An arginine on a loop lends a long, positively charged arm to an otherwise largely greasy site on our target, an Actinomycetes protein of the polyketide cyclase/dehydrase and lipid transport family. We start with an 89-residue minibinder that meets this site with its third and fourth helices. Every complex here is a computer model, so every binding outcome is a prediction rather than a measurement.

Target sequence: MRTVLLRMHVPARPAADVYRTLTDFARYPELSPAVRSVTVTEVDDVTSVSSWEVTFRAGILRWTEQDRFDRAAHTITFAQTEGDIPVFDGSWRCADVTGGSDVVFTARLDLGIPSLADALEPIAVRALVDNTVSIVTGLVGAVDVVDTEVGVLSGSAA

Starting binder: MREREREREWEVLSEEEIKVFRRIEEMFERAIKERGGRNKRLRRARRMFSIFFRNYLHPENEEEYEFFRKHFPKTKDEVLEFLEEEKKR

The predicted pose of the binder on its target:
Amino acid sequence: MRTVLLRMHVPARPAADVYRTLTDFARYPELSPAVRSVTVTEVDDVTSVSSWEVTFRAGILRWTEQDRFDRAAHTITFAQTEGDIPVFDGSWRCADVTGGSDVVFTARLDLGIPSLADALEPIAVRALVDNTVSIVTGLVGAVDVVDTEVGVLSGSAA
Amino acid sequence: MREREREREWEVLSEEEIKVFRRIEEMFERAIKERGGRNKRLRRARRMFSIFFRNYLHPENEEEYEFFRKHFPKTKDEVLEFLEEEKKR
């Protein structure tokens, strides 16, 4: 299992605007080439179920997740409920800073093959980071990557 | 596209390395056929390898190339070991 922390800076845009843009999942396919499709079903005021088809390098990954939205905190939390990646959950957080906004993406990722974790998960994490930066750039325009941190956990397999 | 080609300052993977990855794919296909397609761990491993296979064959930039070169020997060995372990099951 890997953990990812990706810190991004969006110049000249307030956190509320960036957050609103990030929550508009239905527009992702129009604004990001890696997102082939997304379908959103609202469950209640703060919860949705979304199904994704995303290009990852030489393949396409498909999953369904539950998303929770905290507008006051400018936070999205998500967890995969079904799909190609047995463990895929995390959060987005937007915050106002001098000169624009910070966007922090966190995730846990497990491909579900413990004996191949060291072989395949580093590549998968790199693809996730690259796709995430590309998606945010397509949504908001200018993005600076401030930091990327990758951890290894001896965790549960799905 | 033309600018990507002119600005490429690093080698693509060798023909030998490409052959190793293709052979690994063939070993997965053979193993699945031989052990019946109900081995979920083997099928998942094949799917994840197939999805990320291109990252080793076709790096998009120099940083990616250096990353793959650093990890290729270990990744190759671990996948081959996984396939040998699956033969014993």

That arginine is the target's Arg57. Nearby are its acidic Asp84 and a hydrophobic stretch running from Leu111 and Ile113 into a helix bearing Leu116, Ala119, Leu120 and Ile123. Each round swaps one or two binder residues in the best design so far.

## Round 1: Position 67

True or false: F67G leaves predicted binding about the same? False; it is weaker. The binder's Phe67, on helix 4, rests against the target's Pro122, Ile123 and Arg126. Glycine holds none of these contacts, and the binder shifts. Losing the ring's hydrophobic surface is the likely cost, so Phe67 stays.

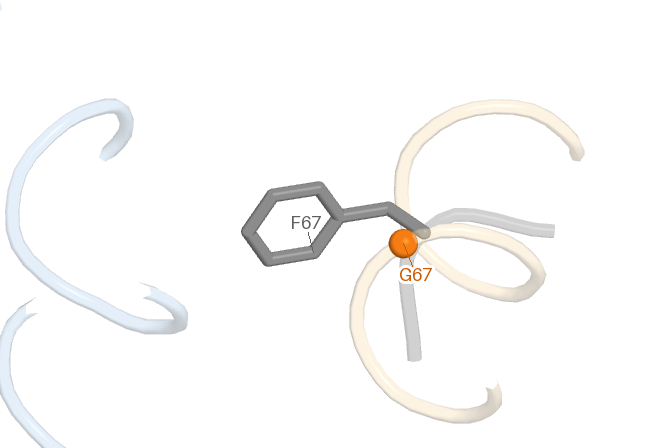
F67G, with the old binder overlaid on the new pose, shows the old side chain in gray and the new residue in orange; target residues, blue in these close-ups, are too distant to appear. Each close-up shows one of several predicted models, with close polar atoms joined by dashes; only those that persist from model to model count as bonds in the text.

## Round 2: Positions 47 and 54

Is predicted binding weaker or stronger with R47K/R54D? Neither. On helix 3, Lys47 preserves arginine's salt bridge to the target's Asp84. It adds a hydrogen bond to the backbone of Ile60 but sits near the positive Arg62. The binder's Asp54 touches the target's Ala58, as Arg54 did. The pose moves without a clear benefit, and neither swap is kept.

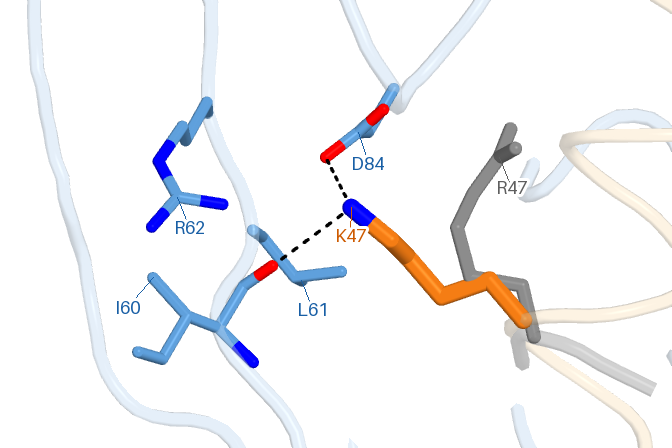
R47K beside the target's Ile60, Leu61, Arg62 and Asp84.

## Round 3: Position 48

If the binder acquires M48F, which way does predicted binding move? Upward. Met48, on helix 3, lies against the target's Leu111 and Ile113; phenylalanine keeps Leu111 and trades Ile113 for Ile85. The binder's Phe53 also reaches the target's Ile123. A rigid ring may suit this hydrophobic patch in this pose, although the gain could come from the surrounding adjustments. M48F joins the best design so far.

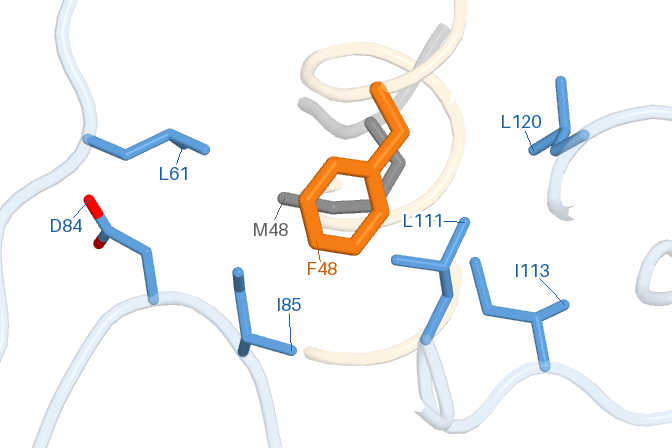
M48F among the target's Leu61, Ile85, Leu111 and Ile113.

## Round 4: Position 55

Is it true that the N55I variant is predicted to bind about as well as the best design so far? It is. Asn55, on helix 3, touches the target's Arg57 and Ala58. Isoleucine keeps Arg57 and reaches Ile123, but the pose shifts and the binder's Phe52 loses Ile123. The gains and losses seem to cancel, and the swap is set aside.

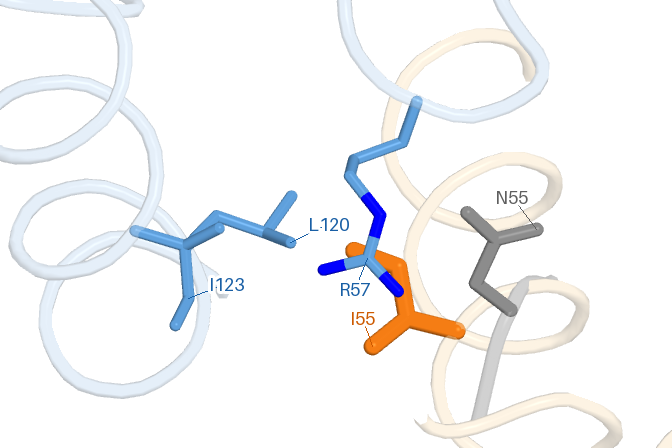
N55I near the target's Arg57, Leu120 and Ile123, with the old binder overlaid on the new pose.

## Round 5: Positions 52 and 55

Weaker or stronger with F52Y/N55I? Much stronger, the prediction says. Phe52, on helix 3, meets the target's Ile123, Ala124 and Ala127. In a shifted pose, Tyr52 lies earlier along that target helix, on Leu116, Ala119 and Leu120, while Ile55 covers Arg57 and Ile123.

Since N55I alone changed little, tyrosine makes the difference, at least alongside Ile55. Its hydroxyl has no evident hydrogen bond to the target, so the benefit may lie in how the two side chains share the hydrophobic surface. Both swaps carry forward.

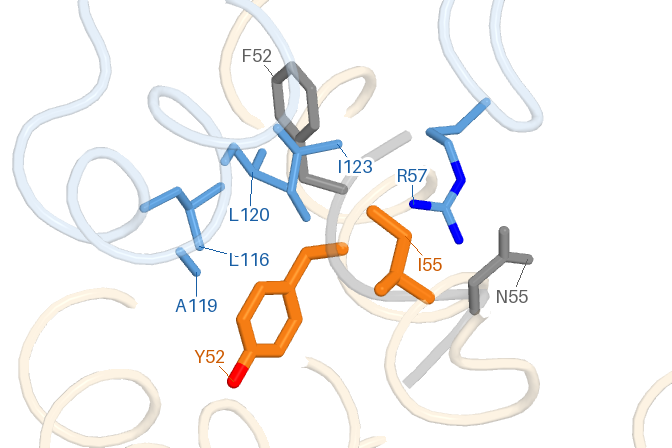
F52Y/N55I against the target's Arg57, Leu116, Ala119, Leu120 and Ile123, with the old binder overlaid on the new pose.

## Round 6: Positions 52 and 55 again

Suppose the binder takes on Y52F/I55S: where does predicted binding go? Down. Phe52 returns to the target's Ile123, Ala124 and Ala127. Ser55 hydrogen-bonds to Arg57 but gives up Ile123, and the binder's Phe48 loses the target's Leu61, Ile113 and Leu120. The new polar contacts apparently cannot replace that packing. Tyr52 and Ile55 remain.

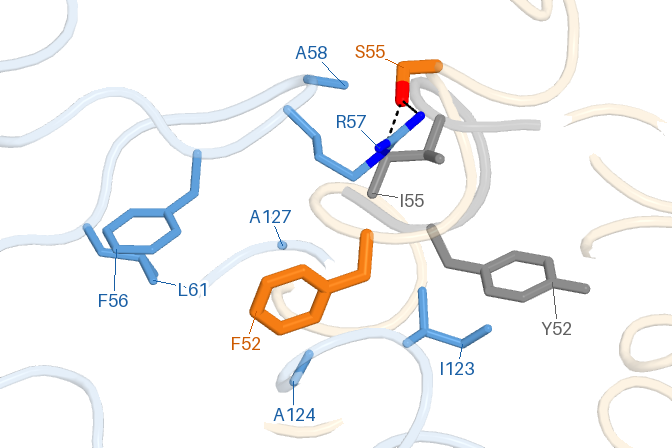
Y52F/I55S near the target's Arg57, Ile123, Ala124 and Ala127, with the old binder overlaid on the new pose.

## Round 7: Position 48

True or false: F48G makes little difference to predicted binding? True. Phe48 now nestles among the target's Leu61, Leu111, Ile113 and Leu120, whereas glycine only grazes the patch. The binder's Val79 gains a contact with the target's Leu116, which hardly explains the tolerance. Perhaps the ring matters less once Tyr52 and Ile55 are present. With nothing gained, Phe48 stays.

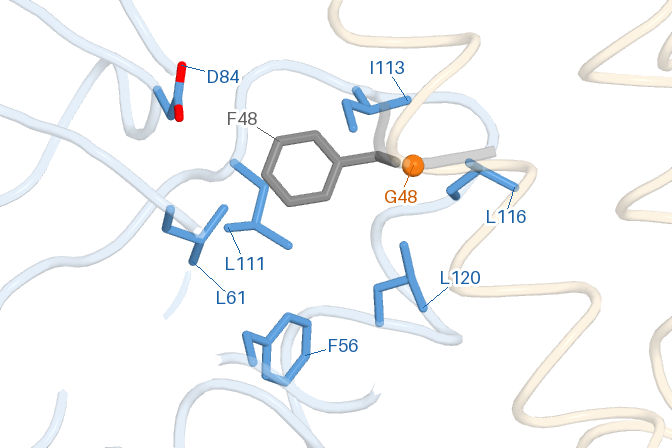
F48G facing the target's Leu61, Leu111, Ile113 and Leu120.

## Round 8: Positions 49 and 74

Does F49L/K74N weaken or strengthen predicted binding? It weakens it sharply, and the variant has no trustworthy pose. Before the swaps, Phe49 on helix 3 leans on the target's Leu116, while Lys74 on helix 4 has no lasting target contact. Leucine's shorter, branched shape may fit poorly, but the two effects cannot be separated. Both swaps are dropped.

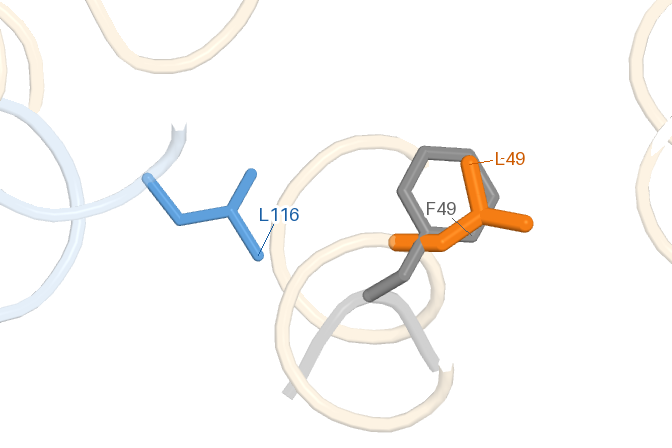
F49L beside the target's Leu116, with the variant overlaid on the earlier pose.

## Round 9: Position 41

Give the binder R41K, and which way does predicted binding go? Steeply down. Arg41, on helix 3, only brushes the target's Ile113, and lysine keeps the charge but makes no consistent contact. So small a change in contacts does not explain the drop. Arg41 stays.

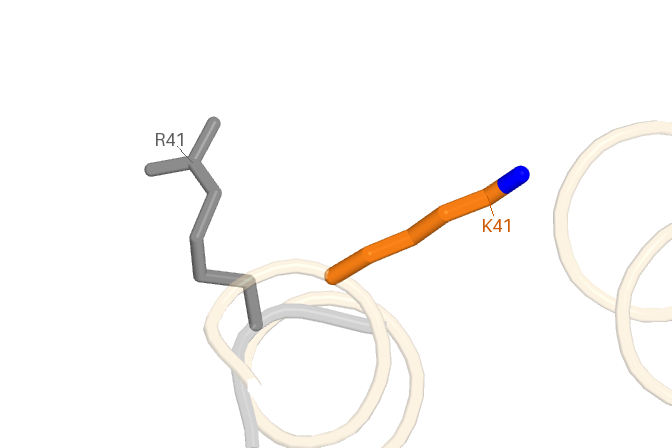
R41K, with no target residue near enough to draw.

## Round 10: Positions 44 and 79

Is the R44Y/V79Q variant predicted to match the best design so far? No, it fares far worse, and its placement is uncertain. The binder's Arg44, on helix 3, lies across the target's Pro86, Gly112 and Ile113. Val79, on helix 4, skims the target's Ser115 and Leu116. A stiff ring may not follow those loops as arginine does, or polar glutamine may sit badly by Leu116. Neither swap is kept.

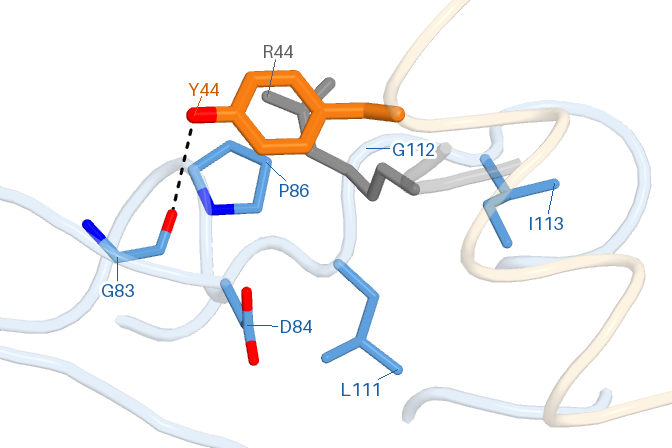
R44Y near the target's Asp84, Pro86, Gly112 and Ile113.

## Round 11: Position 64

Weaker or stronger with E64H? Far weaker in the prediction, which cannot settle on a reliable pose. Glu64, on helix 4, forms a salt bridge with the target's Arg57 and touches Ile123. Histidine lacks the negative charge, so losing that pairing is a plausible cause. Glu64 stays.

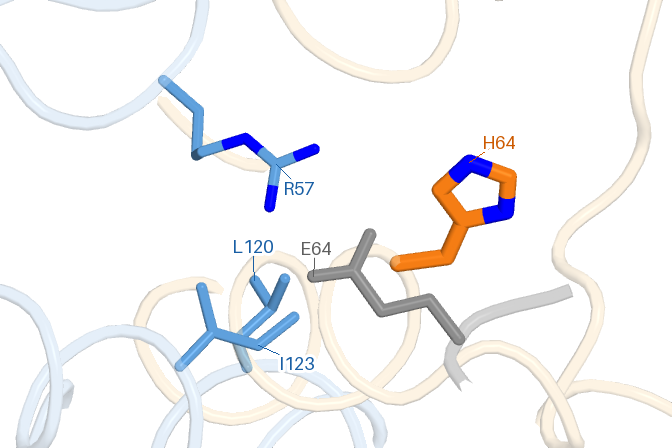
E64H near the target's Arg57, Leu120 and Ile123, with the variant overlaid on the earlier pose.

## Round 12: Position 49

If F49M is introduced, where does predicted binding move? Hardly anywhere. The binder's Met49 rests on the target's Leu116 just as phenylalanine does, suggesting that a long, flexible hydrophobic chain can stand in for the ring. Phe49 is retained.

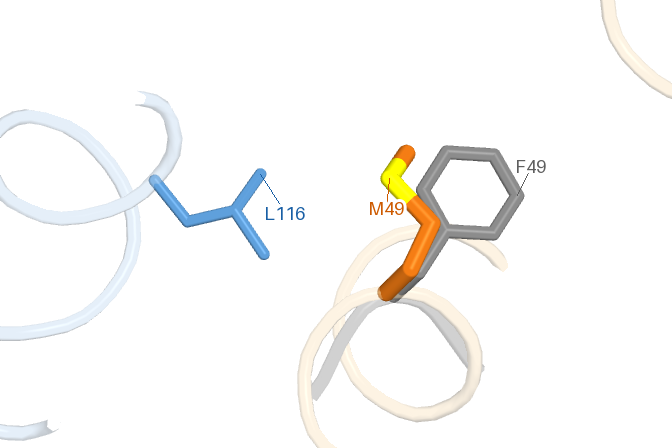
F49M against the target's Leu116.

## Round 13: Positions 67 and 78

True or false: predicted binding holds steady with F67S/E78D? False; it falls. The binder's Phe67 now lies on the target's Asp118 and Ala119, and serine loses both. Further along helix 4, Asp78 keeps glutamate's contact with the target's Ser115. Round 1 makes the missing ring the likelier culprit, though this pair does not isolate it. Both swaps are discarded.

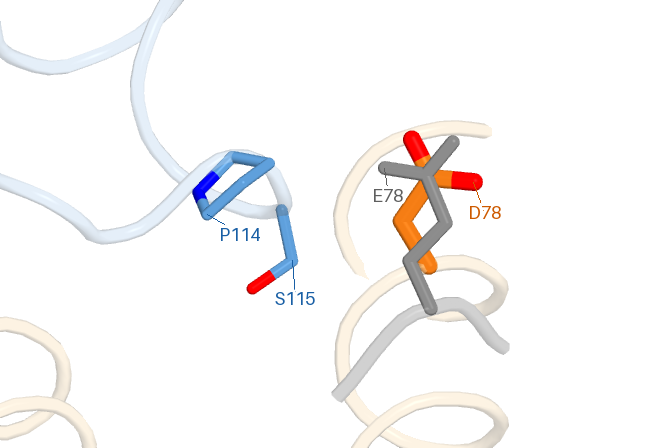
E78D beside the target's Pro114 and Ser115.

## Round 14: Positions 47 and 55

Does R47H/I55F make predicted binding weaker or stronger? Much weaker. The binder's His47 hydrogen-bonds to the backbone of the target's Ile60 but forfeits the Asp84 salt bridge. Phe55 adds the target's Phe56 and Leu120 to isoleucine's contacts, while the binder's Glu64 loses Ile123. The lost charge pair, crowding by the ring, or both may be responsible. Neither swap carries forward.

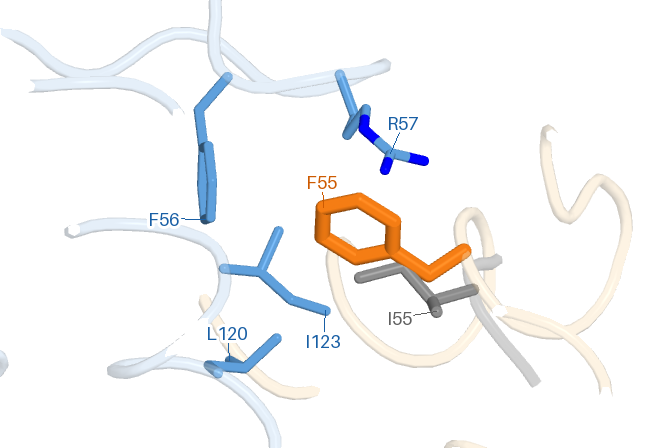
I55F among the target's Phe56, Arg57, Leu120 and Ile123.

## Round 15: Positions 44 and 67

With R44K/F67K added, which way does predicted binding head? Sharply downward. The binder's Lys44 keeps the target's Ile113, reaches Asp84 and hydrogen-bonds to the backbone of Leu111, but leaves Pro86 and Gly112. Lys67 merely grazes the target's Asp118 and Pro122, and the pose shifts. Lost packing at either position could outweigh the new hydrogen bond, and both swaps are dropped.

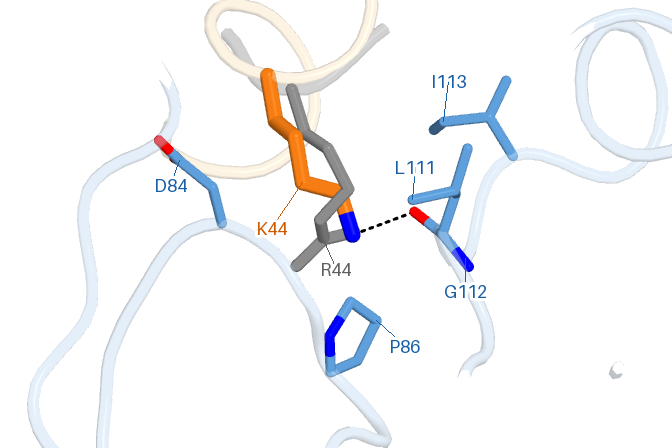
R44K near the target's Asp84, Pro86, Leu111, Gly112 and Ile113.

## What this target wants

The best design overall comes from round 5 and carries M48F/F52Y/N55I. It is predicted to bind far better than the starting binder, with a confidently modelled interface.

Final binder: MREREREREWEVLSEEEIKVFRRIEEMFERAIKERGGRNKRLRRARRFFSIYFRIYLHPENEEEYEFFRKHFPKTKDEVLEFLEEEKKR

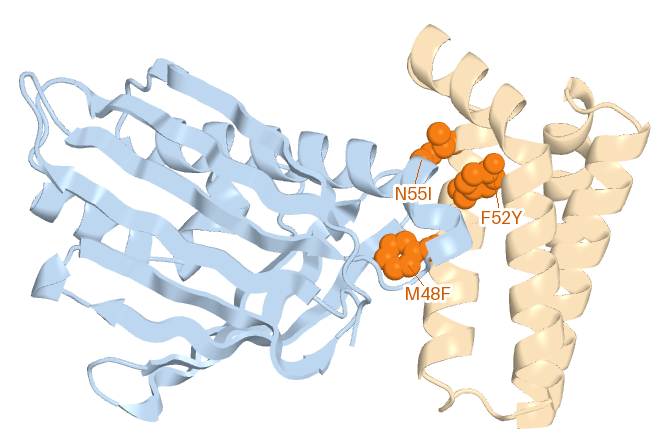
The whole final complex, with the target in pale blue, the binder in pale orange and the side chains that differ from the start as orange spheres.

The predictions favor a hydrophobic binder face, with Tyr52 over the target's Leu116, Ala119 and Leu120, paired with Ile55 against Arg57 and Ile123. They also favor a ring at binder position 67, where glycine, serine and lysine all appear in weaker variants. Position 49 accepts phenylalanine or methionine. Phe48 helps early on, yet seems dispensable in the final setting.

Around that face, the models favor complementary charges: the binder's Glu64 for the target's Arg57, and arginine or lysine at binder position 47 for the target's Asp84. Histidine is best avoided at both, though it was only tried alone at 64. The binder's Arg41 is worth keeping for reasons the contacts leave unclear, as is Arg44, on the evidence of paired swaps. Above all, the predictions argue against trading established packing or a salt bridge for a new hydrogen bond.